A minibinder against type VII secretion system extracellular protein C

The binder covered a long, helical face of bacterial type VII secretion system extracellular protein C, where leucines, methionines and other nonpolar side chains lay among charged and polar ones. All structures and outcomes here came from a structural model and remain plausible but untested predictions.

Target sequence: MNFNDIETMVKSKFKDIKKHAEEIAHEIEVRSGYLRKAEQYKRLEFNLSIALDDVESTAKDVQTAKSSANKDSVSVKGKAPNTLYIEKRNLMKQKLEMLGEDIDKNKESLQKAKGIAGEKASEYFNKAMN

Starting binder: ESMKESVKDQKEHLKDFKKDFVDDDDDDDEDGKKAKKIYKRYKRAFKTVIYVVKFLDEDDDDDDDDDDFDFDFDFDDDDDD

The 81-residue binder met this face with two helices. The first placed Phe17 and Phe21 against the target's stretch from Leu91 to Leu99, while the second presented Ile38, Arg41, Tyr42, Val49 and Phe55. Each variant was made from the best design so far and compared with it.

The His13Ser/Arg41Tyr variant ranked worse than the start. Binder His13 had touched target Met98 and hydrogen-bonded to Asp102, while binder Arg41 had formed a salt bridge with target Asp61. Shortening one side chain or neutralizing the other could have hurt, but no reliable pose emerged to distinguish them.

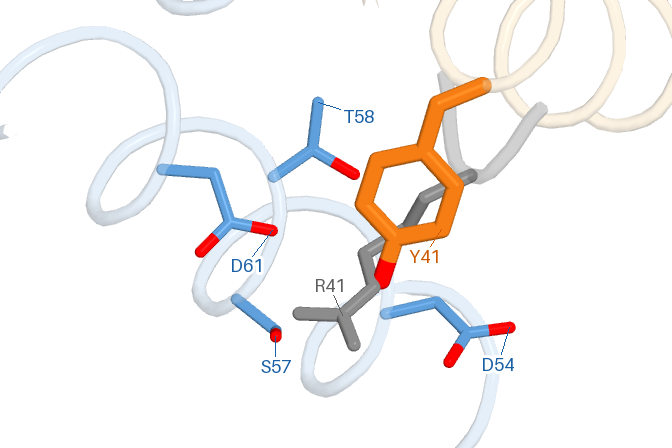
Arg41Tyr, with the old side chain in gray, the new in orange, and target Asp54, Ser57, Thr58 and Asp61 in blue. The close-ups each come from a single predicted structure, whose polar contacts are dashed; the text goes by what most predictions agree on, which may be fewer bonds.

Arg41Lys left the ranking about the same and was not kept. Lysine preserved the salt bridge to target Asp61 and hydrogen-bonded to Ser57, though it no longer lay against Asp54. Either positive side chain apparently suited this acidic patch.

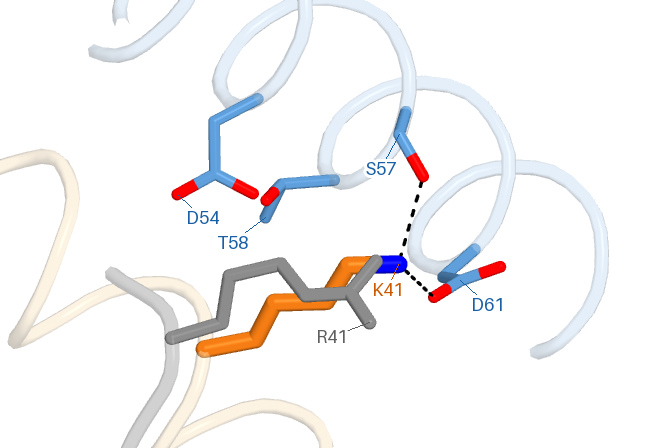
Arg41Lys beside target Asp54, Ser57, Thr58 and Asp61.

With Asp16Tyr/Val49Met, the modelled interaction got weaker. Binder Asp16 had only grazed target Lys95, whereas binder Val49 had rested on target Asn106 and Leu110. The longer methionine may have crowded that site, but the pose was uncertain and neither swap was tested alone.

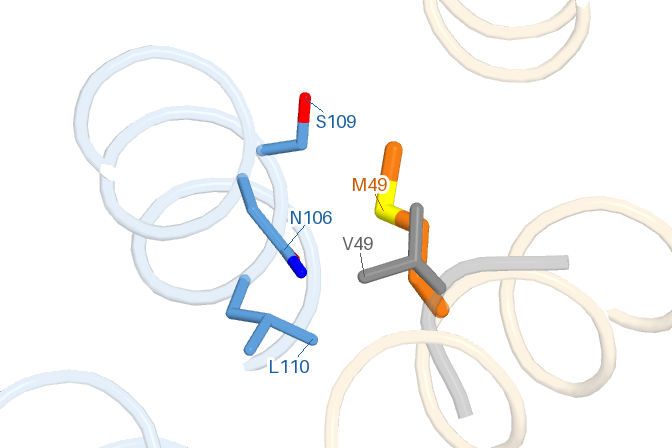
Val49Met near target Asn106, Ser109 and Leu110.

Phe21Tyr/Arg44Leu made little difference to the ranking and was set aside. Tyrosine kept the ring's contacts with target Leu91, Met92 and Lys95 and added a hydrogen bond to the Met92 backbone. Leucine gave up a salt bridge to target Asp54, so gain and loss may have cancelled.

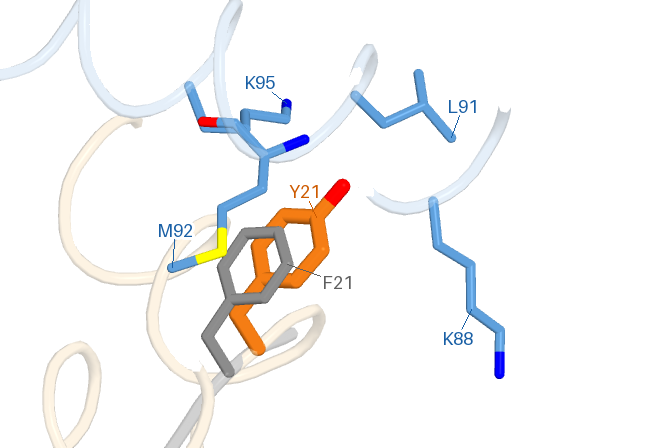
Phe21Tyr among target Lys88, Leu91, Met92 and Lys95.

Asp27Thr/Tyr42Phe ranked far better and became the best design so far. Binder position 27, in a loop, made no lasting target contact before or after. At position 42, the ring lost its hydrogen bond to target Asn106 but added Leu99 and Asp102 to its contacts with Thr58 and Ile103. Removing the hydroxyl plausibly let it settle into a largely nonpolar site, although the two swaps were not separated.

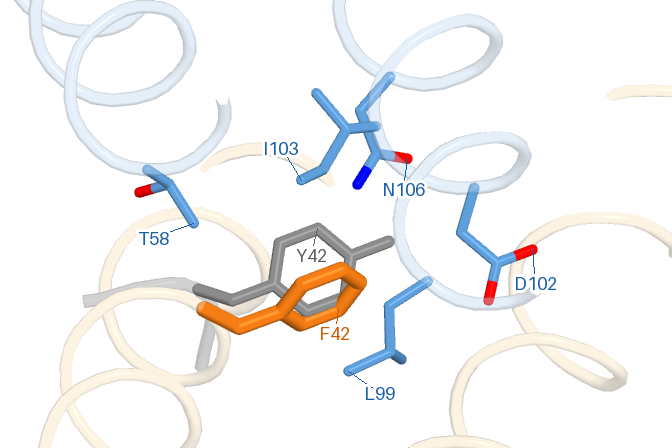
Tyr42Phe with target Thr58, Leu99, Asp102, Ile103 and Asn106.

Gln10Asn/Asp20Lys was expected to be a much weaker binder and could not be placed with confidence. Binder Gln10 had touched target Asp102 and hydrogen-bonded to Asn106, which the shorter asparagine might not reach. The other swap put a positive charge near target Lys88 and Lys95, a second possible cause.

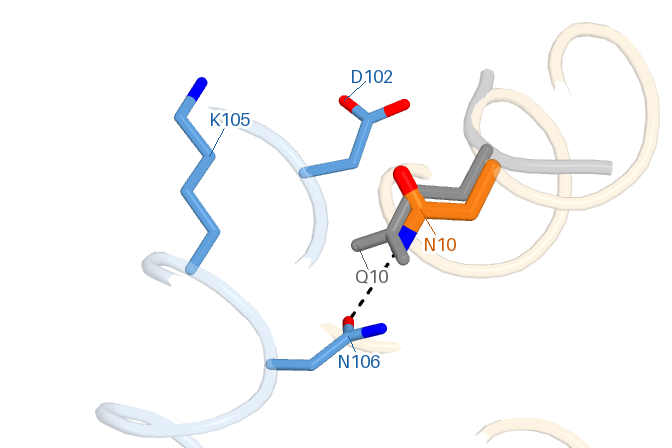
Gln10Asn near target Asp102, Lys105 and Asn106.

Phe17Leu sharply weakened the modelled interaction, leaving no dependable pose. The phenylalanine had lain against target Lys95, Leu96 and Leu99. Since leucine is also hydrophobic, this single swap suggested that the site needed the size or flat face of the ring.

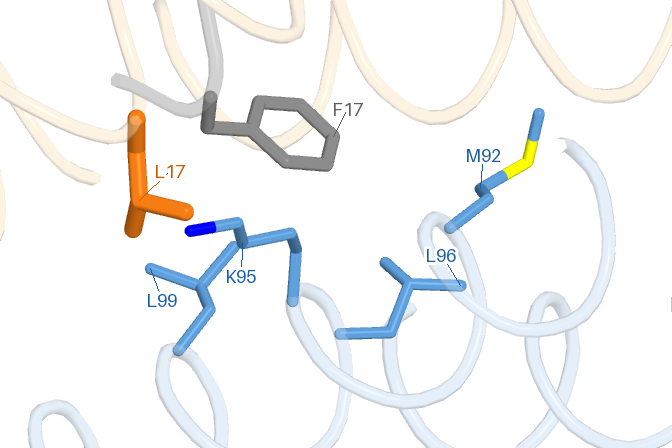
Phe17Leu beside target Met92, Lys95, Leu96 and Leu99.

The His13Tyr/Arg44His variant ranked far worse. Binder His13 had contacted target Met98 and Asp102, while binder Arg44 by then only brushed target Asp54. A bulky tyrosine may have fitted poorly, though with two swaps and no trustworthy pose the cause stayed open.

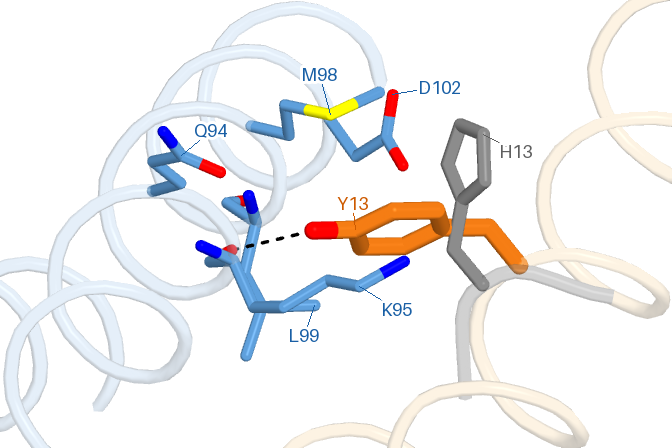
His13Tyr with target Lys95, Met98, Leu99 and Asp102.

Ala35Phe/Asp61Val gave a weaker modelled interaction. The new ring leaned on target Met92, which alanine had scarcely reached, but binder Asp31 lost its contacts with target Met92 and Arg89, perhaps displaced. Valine also removed the binder loop's salt bridge to target Lys120.

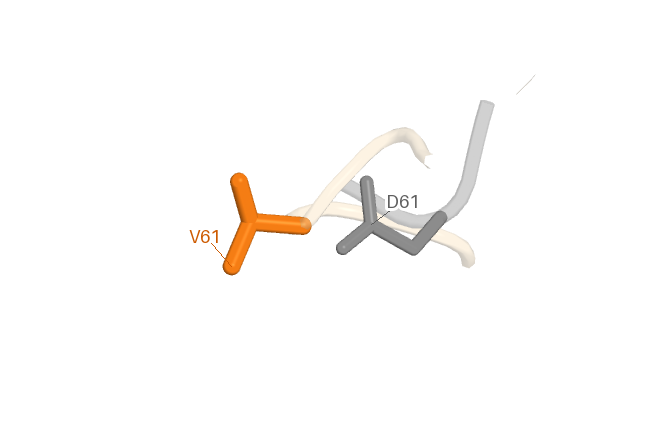
The binder's Asp61Val swap, with the old binder laid onto the new pose and no target residue close enough to draw.

After Phe69Trp/Phe71Ser, the design ranked much worse. In the binder's tail, Phe69 had touched target Gln40 and Leu44, and Phe71 had touched target Asn47. Neither replacement held a steady contact, suggesting that packing outside the binder's helices mattered at this stage.

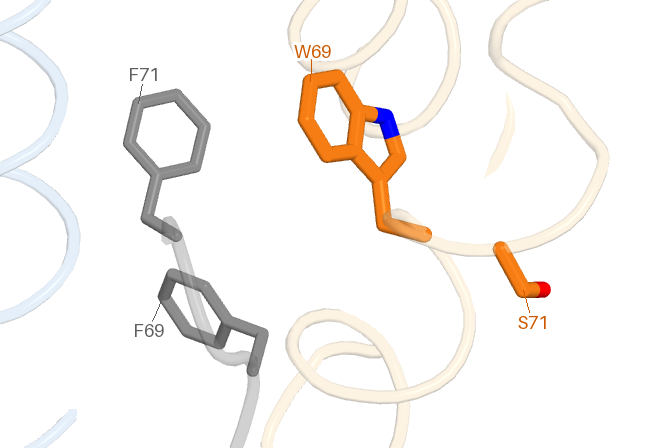
Phe69Trp/Phe71Ser, with the old binder overlaid on the new pose and no target residue within drawing range.

Asp20His/Phe42Pro was predicted to bind far more weakly, with no convincing pose. Binder Asp20 had been marginal to the interface, but Phe42 had contacted target Thr58, Leu99, Asp102 and Ile103. Proline removed that ring and, lacking a backbone amide hydrogen, probably disturbed the helix too, although its effect was not isolated.

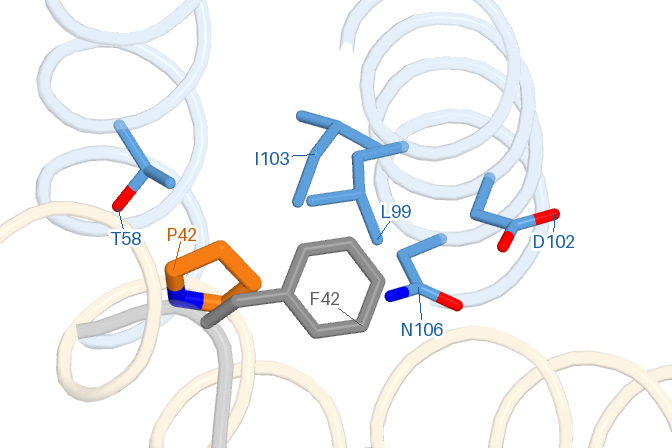
Phe42Pro among target Thr58, Leu99, Asp102, Ile103 and Asn106.

Asp24Leu/Arg44Ser ranked far worse. The swaps removed binder Asp24's salt bridge to target Lys88 and binder Arg44's charge near target Asp54. Poorer charge matching was a reasonable explanation, but the new pose was too uncertain to confirm it.

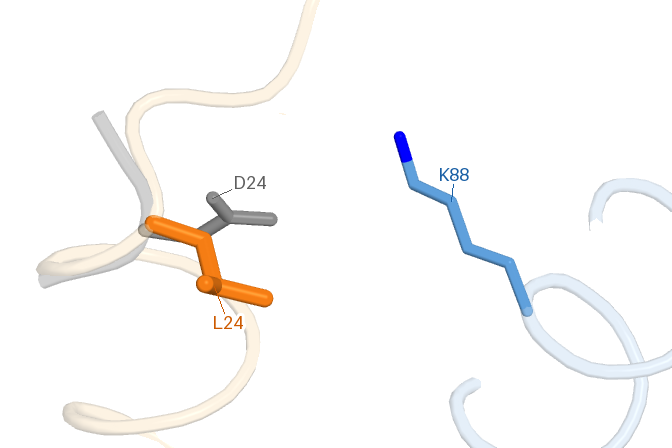
Asp24Leu beside target Lys88.

With Ala45Asn, the modelled interaction got stronger, and the swap was carried forward. Alanine had hardly reached target Asp54, Val55 and Thr58. Asparagine packed against the first two and hydrogen-bonded to Thr58, apparently filling a gap with a polar group that had a partner nearby.

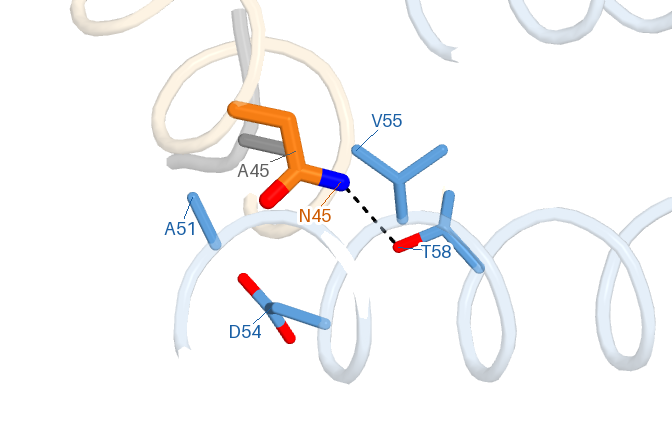
Ala45Asn with target Ala51, Asp54, Val55 and Thr58.

His13Gln/Asp31Ser ranked better, and both swaps were kept. Glutamine stayed against target Met98 but lacked histidine's hydrogen bond to Asp102. Serine traded a salt bridge to target Arg89 and contact with Met92 for hydrogen bonds to Asp72 and Arg89 and packing against Ser68 and Ala69. A small, neutral hydroxyl may have suited a site between opposite charges, though either swap could have supplied the gain.

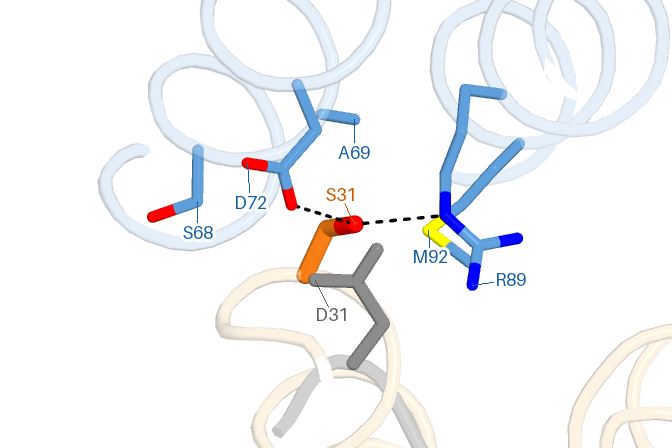
Asp31Ser among target Ser68, Ala69, Asp72, Arg89 and Met92.

For Glu30Ala/Asp59Ser, much weaker binding was predicted. Binder Glu30 had only skimmed target Ser68 and Asp72, but binder Asp59 had formed a salt bridge with target Lys120. Neither replacement engaged the target steadily, and contacts with target Lys88 also lapsed, so the damage may have extended beyond the lost bridge.

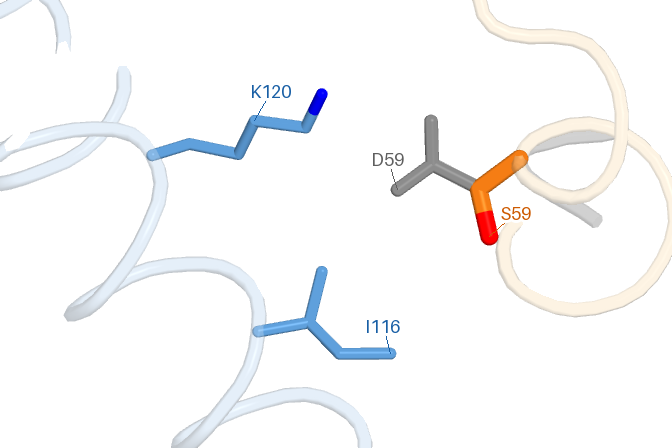
Asp59Ser near target Ile116 and Lys120.

The Gln13His/Arg41Lys variant ranked worse. Histidine regained its hydrogen bond to target Asp102, evidently not enough to help overall. Binder Arg41 had by then bridged both target Asp54 and Asp61, whereas lysine bridged only Asp61. Contacts with target Lys88 were lost as well.

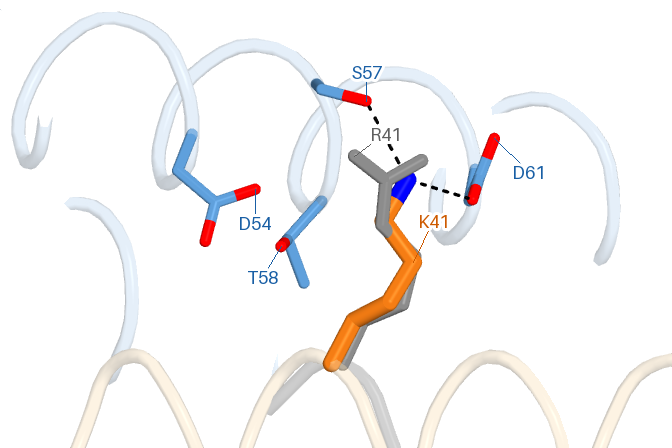
Arg41Lys with target Asp54, Ser57, Thr58 and Asp61.

Arg41Lys/Lys54Ile left the modelled interaction essentially unchanged and was not adopted. Binder position 54 had no stable target contact in either form, and Lys41 again paired with target Asp61. This tolerance of lysine pointed to the restored histidine as the likelier liability in the preceding variant.

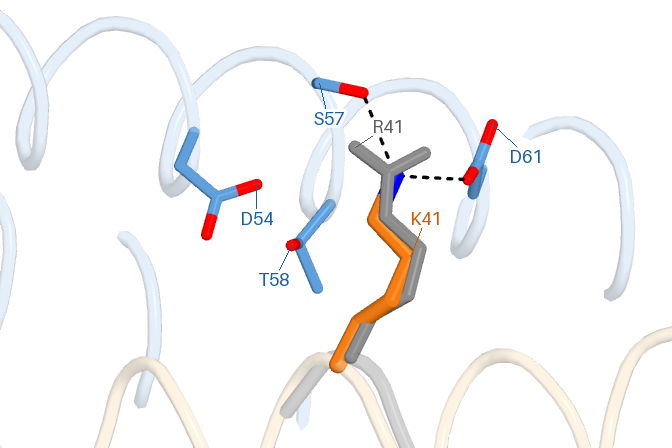
Arg41Lys near target Asp54, Ser57, Thr58 and Asp61.

The best design overall carried His13Gln/Asp27Thr/Asp31Ser/Tyr42Phe/Ala45Asn. It ranked far better than the start, and its interface was predicted with confidence.

Final binder: ESMKESVKDQKEQLKDFKKDFVDDDDTDDESGKKAKKIYKRFKRNFKTVIYVVKFLDEDDDDDDDDDDFDFDFDFDDDDDD

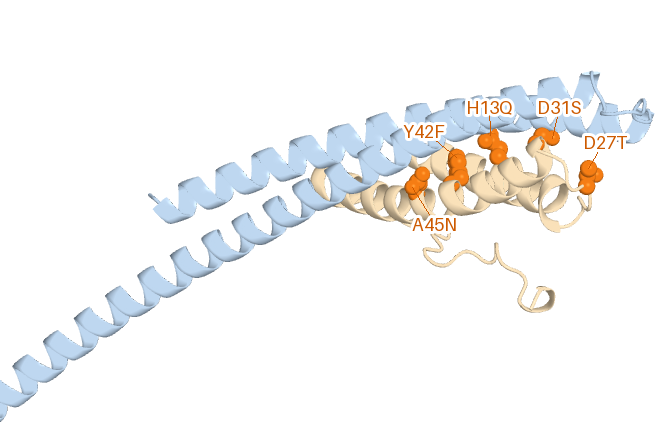
The final complex, with the target in pale blue, the binder in pale orange and the changed side chains as orange spheres.

The predictions favored an aromatic core on the binder: Phe17 against target Leu96 and Leu99, Phe42 against target Leu99 and Ile103, and phenylalanine or tyrosine at position 21. Binder Val49, Val52 and Phe55 extended the nonpolar contact. Around this core they favored neutral polar side chains, with Asn45 facing target Thr58, Ser31 between target Asp72 and Arg89, and glutamines at binder positions 10 and 13. Matching charges completed the interface: arginine or lysine at binder position 41 for target Asp61, and aspartates at positions 24 and 59 near target Lys88 and Lys120.

The clearest change to avoid was replacing the Phe17 ring with leucine. Paired swaps argued less directly against proline at binder position 42, larger side chains at 13, 35 and 49, altered phenylalanines at 69 and 71, and the removal of acidic groups facing the target's lysines.